Interviewer: The target is a DUF448 domain-containing protein from Campylobacteraceae: MGKFLQIRSCVVCKNKFEQKKLLRFRIKNHKINKEDLTGRSFYICSDCIKKEEKILKKAVSKFVRISSLDELKGD

The starting nanobody, numbered sequentially along its chain, is: EVQLVESGGGVVQPGGSLRLSCAASGFTFSSNPMYWYRQAAGIERELIASIVGGFFIYYVDSVKGRFTISRDNSENTMYLQMNSLRAEDTGLYYCAAQKELGDYSLSEKYVDYWGQGTLVTVSS

Predicted starting complex, target first:
Amino acid sequence: MGKFLQIRSCVVCKNKFEQKKLLRFRIKNHKINKEDLTGRSFYICSDCIKKEEKILKKAVSKFVRISSLDELKGD
Amino acid sequence: EVQLVESGGGVVQPGGSLRLSCAASGFTFSSNPMYWYRQAAGIERELIASIVGGFFIYYVDSVKGRFTISRDNSENTMYLQMNSLRAEDTGLYYCAAQKELGDYSLSEKYVDYWGQGTLVTVSS
């Protein structure tokens, strides 16, 4: 049989979802790791991914340095 | 029955600009990761930009500051504005998408859908 159903919380709304319903971001060296599938993770649901930059930046900055997000728009 | 259709490629001189479009259908565009890849002759296809929602945007270093990825949800279309074009930007440009949410990554192993590509030629 396969693995157990994975349940994770969205870091924005705090609701729980099946992991496959979430966008997974991986953390490496206080930055979002885009090079490989290693590192500690945080998750954002499809509704929250569409929210305002200010809300998303605040939630994500708990896991990565804000300076690593300056490739993204706004402050 | 997802379809991705690129357009806007062409021939341009160094220093010029082009705007590529990727019209998408068959899925909810606003939350799925979307990507631009390019492939020069004899080279592996490389990711050059990604967009997830309106906030999570990535550019490869070689295009940062020159290219701008964006989206228009009302037209279900993603764009790539390419400025200050160089000869090394010549190649076939693909848009790509993930059907379902998953890992936000640079690996094309997680791309579910590819367009057919639009050719960009930068030459004097």
């Amino acid at each position: 049989m396969g693995k157990f159903l994975q349940i994770r919380s969205c870091v924005v709304c705090k609701n729980k979802f099946e992991q496959k319903k979430l966008l997974r971001f991986r953390i490496k060296n206080h930055k979002i790791n885009k090079e490989d599938l290693t590192g500690r993770s945080f998750y954002i649901c499809s509704d929250c991914i569409k929210k305002e930059e200010k809300i998303l930046k605040k939630a994500v900055s708990k896991f990565v340095r804000i300076s690593s997000l300056d490739e993204l728009k706004g402050d | 029955e997802v379809q991705l259709v690129e357009s806007g490629g062409g021939v341009v001189q160094p220093g010029g600009s082009l705007r590529l479009s990727c019209a998408a259908s068959g899925f909810t565009f606003s939350s799925n990761p979307m990507y631009w890849y390019r492939q020069a002759a004899g080279i592996e296809r490389e990711l050059i930009a990604s967009i997830v929602g309106g906030f999570f945007i990535y550019y490869v270093d070689s295009v940062k500051g020159r290219f701008t990825i964006s989206r228009d949800n009302s037209e279900n279309t993603m764009y790539l504005q390419m400025n200050s074009l160089r000869a090394e930007d010549t190649g076939l440009y693909y848009c790509a998408a993930q059907k379902e949410l998953g890992d936000y990554s640079l690996s094309e192993k997680y791309v579910d859908y590819w367009g057919q590509g639009t050719l960009v030629t930068v030459s004097s």

Designer: Every structure and binding outcome here is a computed prediction, not a measurement.

Interviewer: The first candidate swaps the binder's L106W, in CDR3. What does that do?

Designer: L106 rests against target K34, and their backbones share a hydrogen bond. Predicted binding is essentially unchanged, so the start remains the parent sequence. Tryptophan keeps those contacts and reaches target E35, but the extra surface apparently adds little.

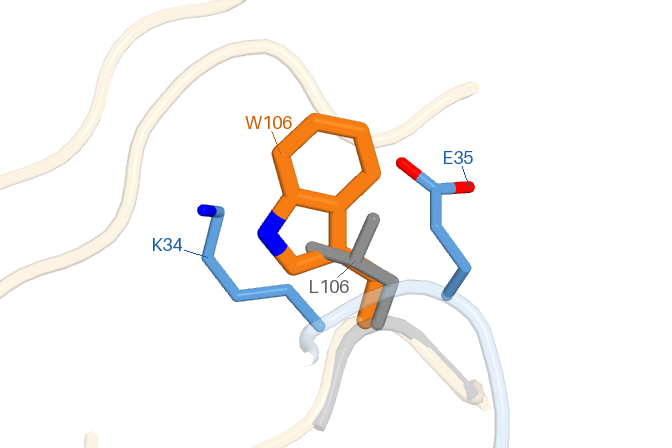
L106W beside target K34 and E35, with the old side chain gray, the new one orange and target residues blue. The close-ups each come from a single predicted structure, whose polar contacts are dashed; the text goes by what most predictions agree on, which may be fewer bonds.

Interviewer: What about L101P, D103Y and Y104F together?

Designer: In CDR3, L101 touches target L22, L23 and S46, D103 forms salt bridges with target R24 and R26, and Y104 meets target F25, I32 and K34. Predicted affinity is about the same, and the parent sequence stays. Y103 trades the salt bridges for a hydrogen bond to R24, P101 shifts toward target K21, and F104 loses I32. The loop's backbone bonding to R24 survives, which may explain the tolerance.

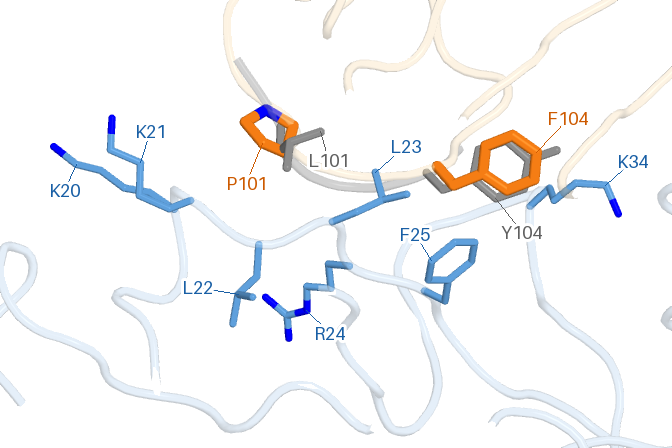
Y104F and L101P with target K21, L22, L23, R24, F25 and K34.

Interviewer: And F55L with D103E?

Designer: F55, in CDR2, lies against target E53, L56, K57 and L69, while D103 pairs with the target arginines. This candidate is expected to be a stronger binder and becomes the parent sequence. Both new residues keep their partners. Elsewhere, binder S31 and Y59 gain hydrogen bonds to the target backbone at S46 and L72, and binder F56 trades target V60 for L69. The interface may settle more comfortably, though neither swap can take the credit alone.

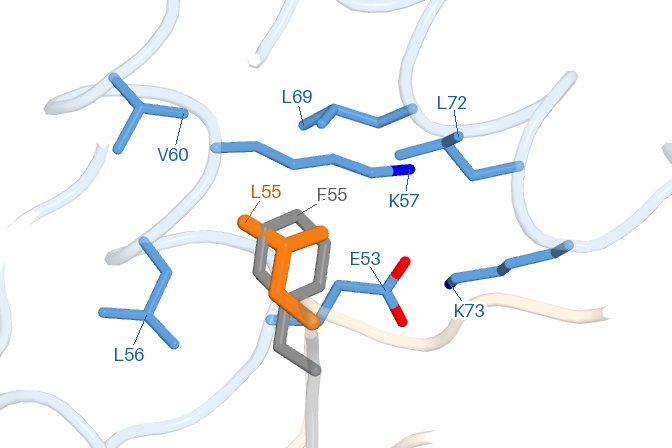
F55L among target E53, L56, K57, V60 and L69.

Interviewer: How do S31I and Y59R fare?

Designer: S31, in CDR1, and Y59, in CDR2, make those new hydrogen bonds, and Y59 also touches target K73. Predicted affinity is lower. I31 reaches target I49 and K50, and R59 forms a salt bridge with target D75, but both hydrogen bonds disappear, as does the bond from binder K64 to target E71. The gains seem too small to repay that loss.

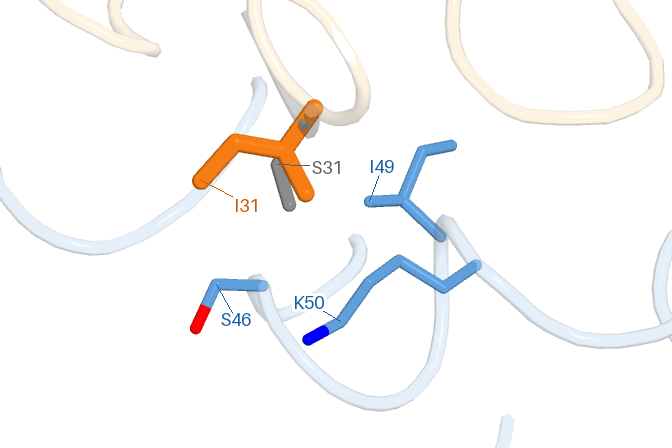
S31I near target S46, I49 and K50.

Interviewer: What happens with F56Y alone?

Designer: F56, in CDR2, sits among target F25, I32, I44, I49 and L69. Predicted binding is sharply reduced. Tyrosine loses F25, I44 and I49 and moves toward target K34, while binder L55 is displaced too. Burying a hydroxyl without a partner is costly, which probably makes it a poor match for this hydrophobic pocket.

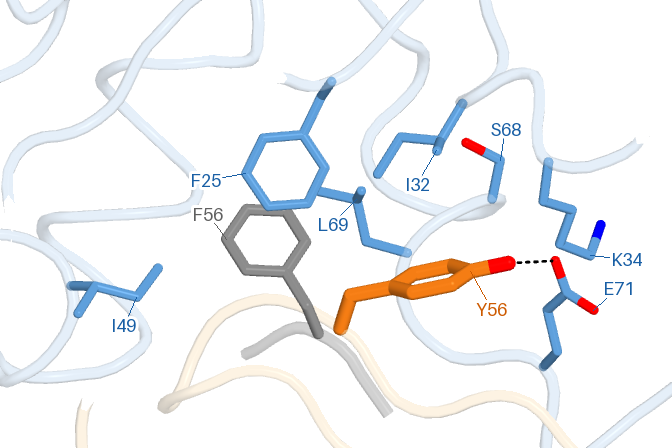
F56Y with target F25, I32, K34, I49 and L69.

Interviewer: And V52W, in the same loop?

Designer: V52 touches target L23 and I49. By the model, this candidate is much less likely to bind. Tryptophan keeps L23 and reaches target F25 but gives up I49. Its broad, rigid ring may be too bulky for the space.

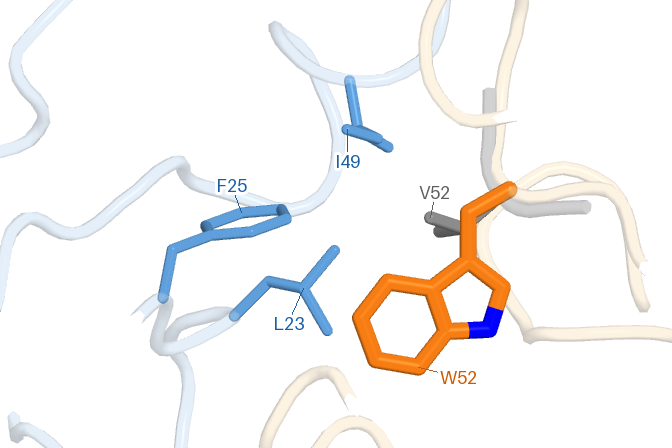
V52W beside target L23, F25 and I49.

Interviewer: Back in CDR3, what comes of G102H, Y104Q and L106S?

Designer: G102 and Y104 bond to the backbone of target R24, and L106 to that of target K34. The tyrosine also covers target F25, I32 and K34. Predicted affinity is far lower. Those backbone bonds persist, but the swapped residues no longer pack against I32 or K34, and binder S31 and Y59 lose their hydrogen bonds. Backbone pairing seems insufficient without the surrounding packing, though the swaps' effects can't be separated.

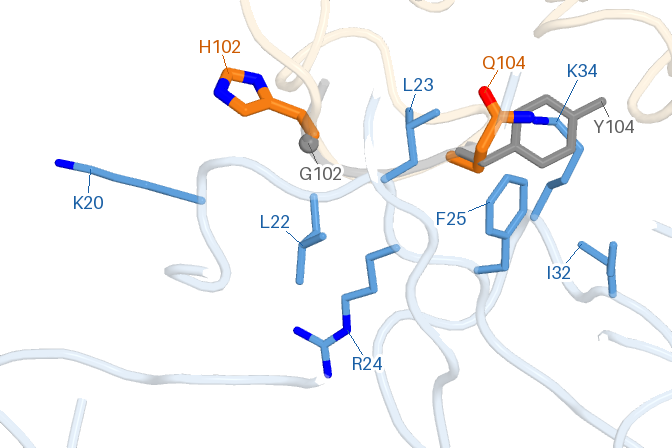
Y104Q and G102H with target L23, R24, F25, I32 and K34.

Interviewer: What does G54T do?

Designer: G54, in CDR2, only grazes target I49 and K73. Predicted binding is improved, and the swap joins the parent sequence. Threonine hydrogen-bonds to the target backbone at K51 and E53 and rests against E53. It likely supplies a polar anchor where glycine has no side chain to offer.

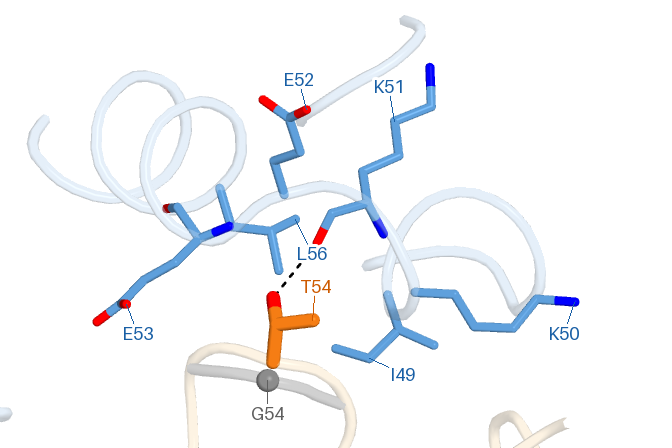
G54T beside target I49, K50, K51, E52 and E53.

Interviewer: How about I57T, L101P and E103D?

Designer: I57, in CDR2, leans on target K73. L101 touches target K21, L22 and S46, and E103 pairs with target R24 and R26. The candidate is expected to be a weaker binder. T57 makes a backbone bond with K73, P101 contacts only target L23, and D103 keeps the salt bridges. Binder T54 loses its hold on target E53, which may account for part of the drop.

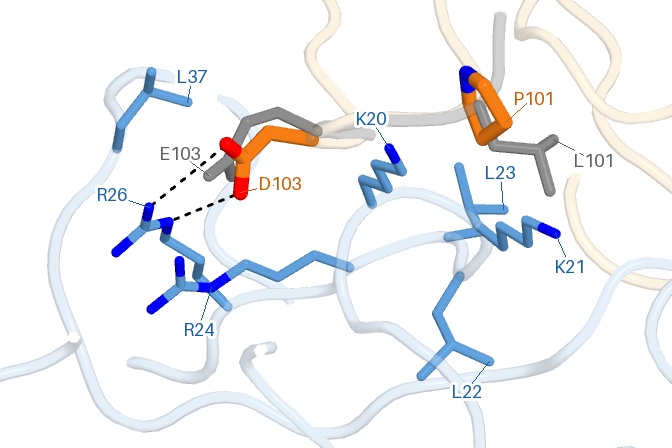
E103D and L101P with target K21, L22, L23, R24, R26 and L37.

Interviewer: And L55I, Y58N and Y59S, all in CDR2?

Designer: L55 meets target E53, L56, K57 and L69, while the tyrosines lie along target L72 and K73. Predicted affinity falls steeply. Isoleucine loses K57 and L69, N58 and S59 hardly reach the target, and binder T54 shifts away from E53. Thinner packing along the whole loop is the likely cause.

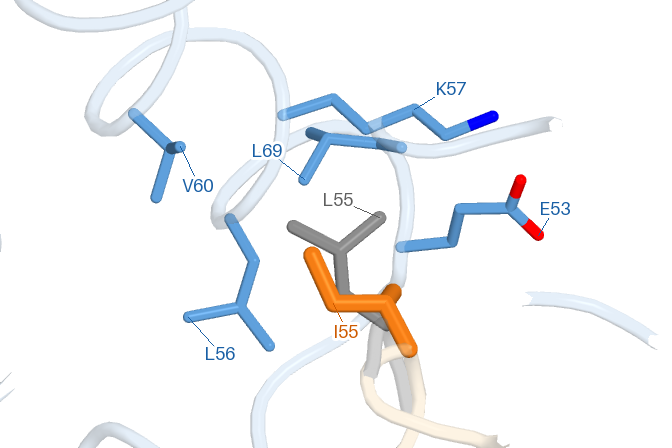
L55I among target E53, L56, K57, V60 and L69.

Interviewer: What if L55D is paired with G102A?

Designer: L55 has those same helical partners, and G102 bonds to the backbone of target R24. The model makes binding far less likely. A102 keeps its bond, but D55 contacts only target E53, and binder T54 loses its hydrogen bonds. A carboxylate probably suits neither the nonpolar surface nor the nearby glutamate, although a cost from alanine can't be excluded.

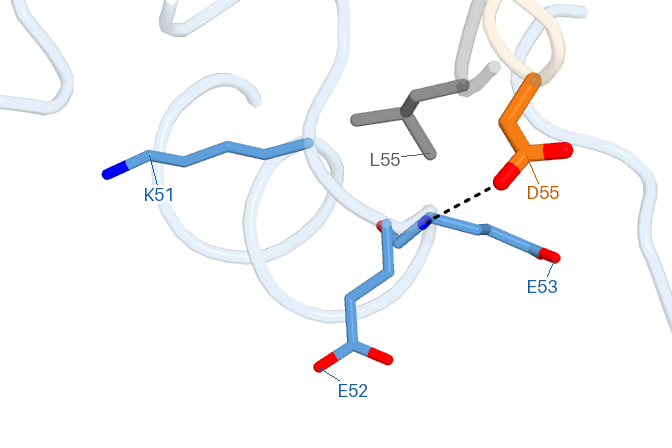
L55D near target K51, E52 and E53, with the old binder laid onto the new pose.

Interviewer: What about just I57T and E103D?

Designer: In the parent sequence, I57 touches target K73 and E103 bridges to target R24 and R26. Predicted binding is reduced. T57 still touches K73, but D103 keeps a salt bridge only with R26, and binder T54 again lets go of target E53. So this pair carries a cost even without L101P, perhaps because the shorter side chains shift how the binder sits.

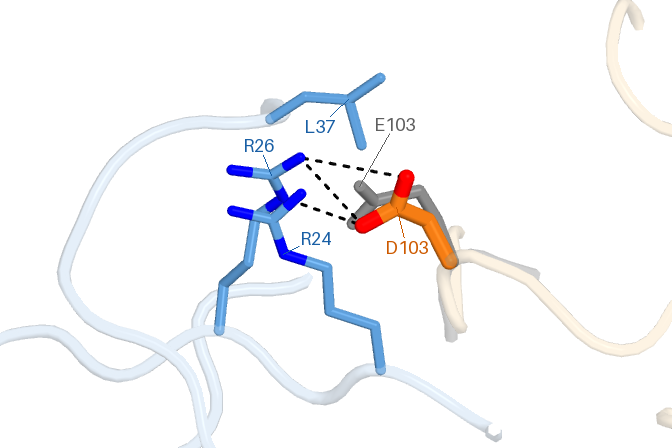
E103D with target R24, R26 and L37.

Interviewer: How do L101I and S105Y turn out?

Designer: In CDR3, L101 contacts target K21, L22 and S46, while S105 just brushes target K34. Predicted affinity holds about level, and neither swap is kept. I101 adds target L23, and Y105 spreads over target K34, E35, D36 and L37. The contacts don't explain why this wider coverage brings no gain.

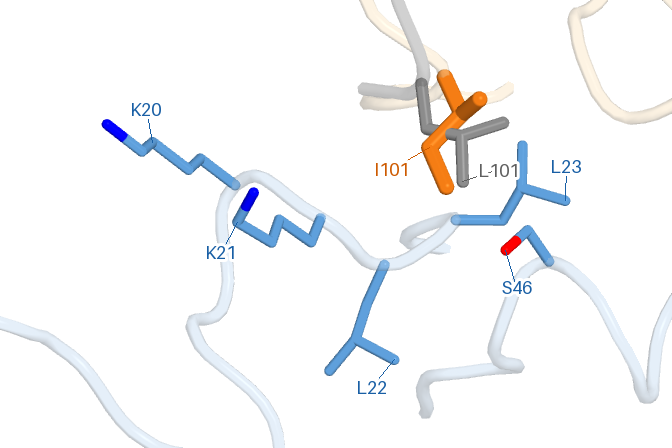
L101I near target K21, L22, L23 and S46.

Interviewer: And S31A, I57T and Y58R?

Designer: S31 bonds to the backbone of target S46, while I57 and Y58 rest on target K73 and L72. This is expected to be a much weaker binder. Alanine loses that bond, and T57 and R58 exchange their packing for hydrogen bonds to the target backbone at L72 and K34. Binder T54 also loses its anchor, so the new polar contacts may come at the expense of CDR2's fit.

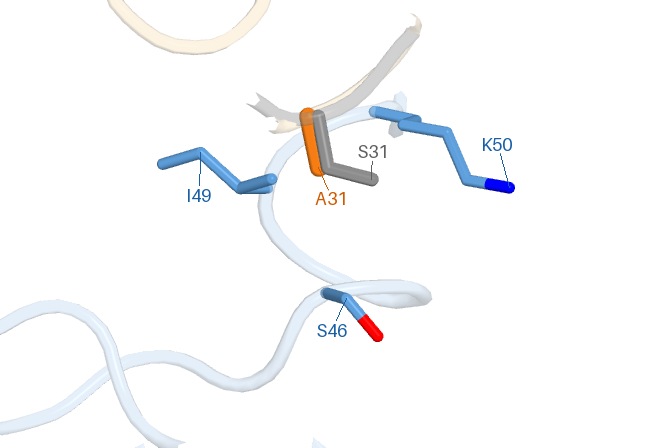
S31A beside target S46, I49 and K50.

Interviewer: What does N32S do by itself?

Designer: N32, in CDR1, has no lasting contact with the target. Predicted binding is effectively unchanged, so the parent sequence stands. Serine makes no lasting contact either, which probably explains the indifference. Elsewhere, binder Y58 gains target K34 and binder V52 loses target L23.

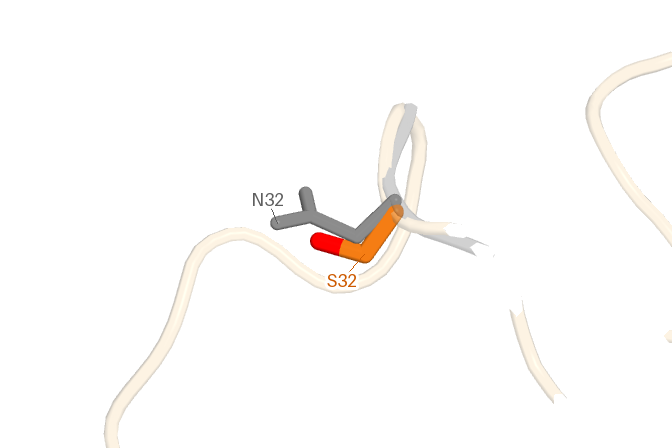
N32S, with no target residue close enough to be drawn.

Interviewer: What about I57T, Y58R and E100T?

Designer: I57 and Y58 lie on target K73 and L72, while E100, in CDR3, has no regular partner on the target. Predicted affinity is much lower. Neither new threonine holds a contact, and binder T54 slips off target E53. R58 still touches L72 but sits close to target K34, so repulsion between positive charges may add to the lost packing.

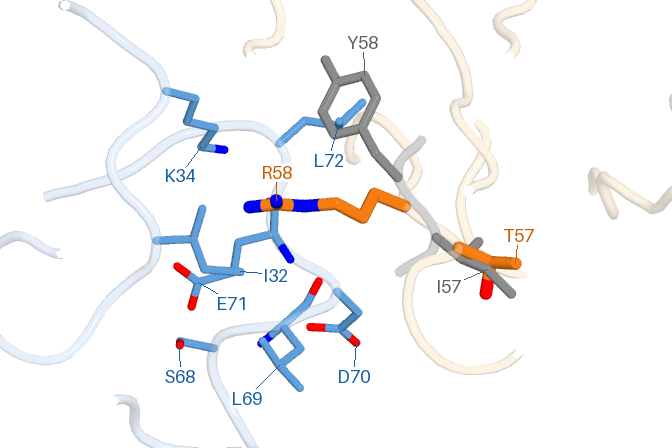
Y58R and I57T with target I32, K34, L69, E71 and L72.

Interviewer: How does the candidate with N32S, P33I and V52L fare?

Designer: In CDR1, N32 stays clear of the target and P33 touches target L23. V52 meets target L23 and I49. Predicted binding is greatly improved, and all three swaps enter the parent sequence. L52 keeps both partners and adds target F25, while S32 and I33 make no persistent contact. Leucine may fill the hydrophobic space well, reaching F25 without sacrificing I49 as tryptophan does. N32S alone changes little, but an indirect contribution from P33I remains possible.

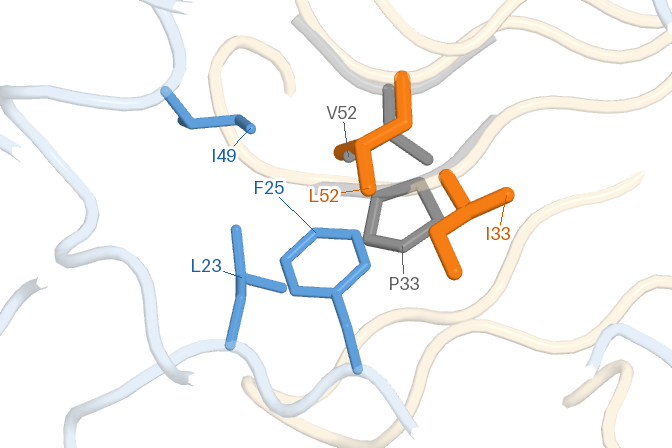
V52L and P33I with target L23, F25 and I49.

Interviewer: And I57T with L106F?

Designer: I57 contacts target K73, and L106 holds target K34 through packing and a backbone bond. By the model, this candidate is less likely to bind. Both replacements keep those contacts, but binder S105 loses a hydrogen bond it now makes to the K34 backbone, which may matter. Every candidate carrying I57T has lower predicted affinity, although that swap never appears alone.

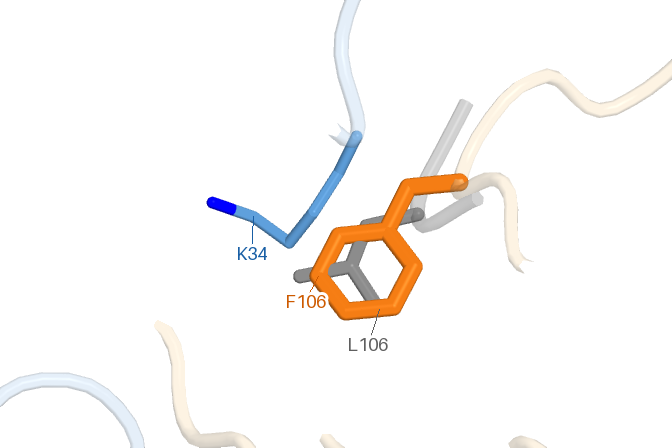
L106F beside target K34.

Interviewer: What happens with F56T?

Designer: F56 now nestles among target F25, I44, I49 and L69. Predicted affinity is far lower, and the model finds no reliable placement from which to read new contacts. Threonine is probably too small and polar to replace the ring. As with F56Y, the pocket appears to prefer a large, wholly nonpolar side chain.

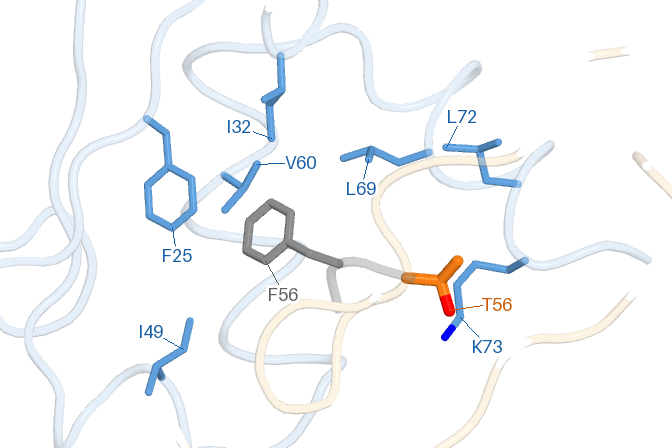
F56T with target F25, I32, I49, V60 and L69.

Interviewer: Which design comes out best overall?

Designer: The one carrying N32S, P33I, V52L, G54T, F55L and D103E. It is expected to be a much stronger binder than the start, and its interface is predicted with confidence. Its sequence is: EVQLVESGGGVVQPGGSLRLSCAASGFTFSSSIMYWYRQAAGIERELIASILGTLFIYYVDSVKGRFTISRDNSENTMYLQMNSLRAEDTGLYYCAAQKELGEYSLSEKYVDYWGQGTLVTVSS

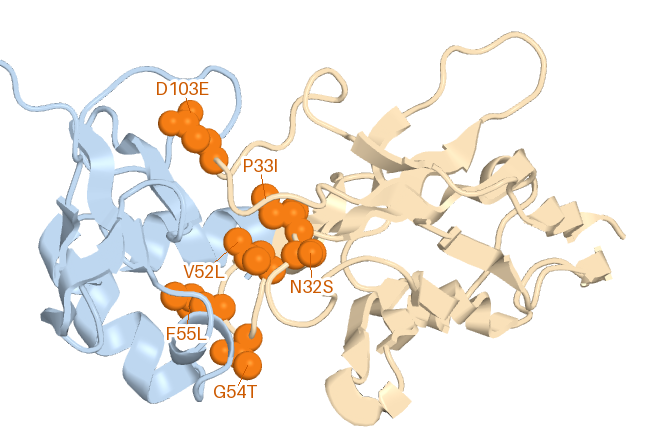
The whole final complex, with the target pale blue, the binder pale orange and side chains that differ from the start as orange spheres.

Interviewer: So what does this target want from a binder?

Designer: The predictions favor a closely fitted, largely hydrophobic CDR2. That means phenylalanine at 56 against target F25, I44, I49 and L69, a medium aliphatic residue such as leucine at 52, and leucine at 55 along target L56, K57 and V60. Beside them, threonine at 54 bonds to the target backbone at K51 and E53. They also favor keeping binder I57, Y58 and Y59 against target L72 and K73, though that evidence comes from combined swaps.

In CDR3, the favored designs pair backbone with target R24 through positions 102 and 104, and with target K34 through 106. They keep an aromatic residue at 104 and a hydrophobic one at 106. Glutamate at 103 suits target R24 and R26, although one candidate loses those salt bridges with little predicted change.

The predictions argue against a hydroxyl at 56 or tryptophan at 52 and, less directly, against aspartate at 55, threonine at 57, arginine at 58 and changes that pull binder T54 off its anchor. Extra bulk at 105 or 106 brings no predicted gain, so they favor a precise fit around target F25 and I49 over simply covering more surface.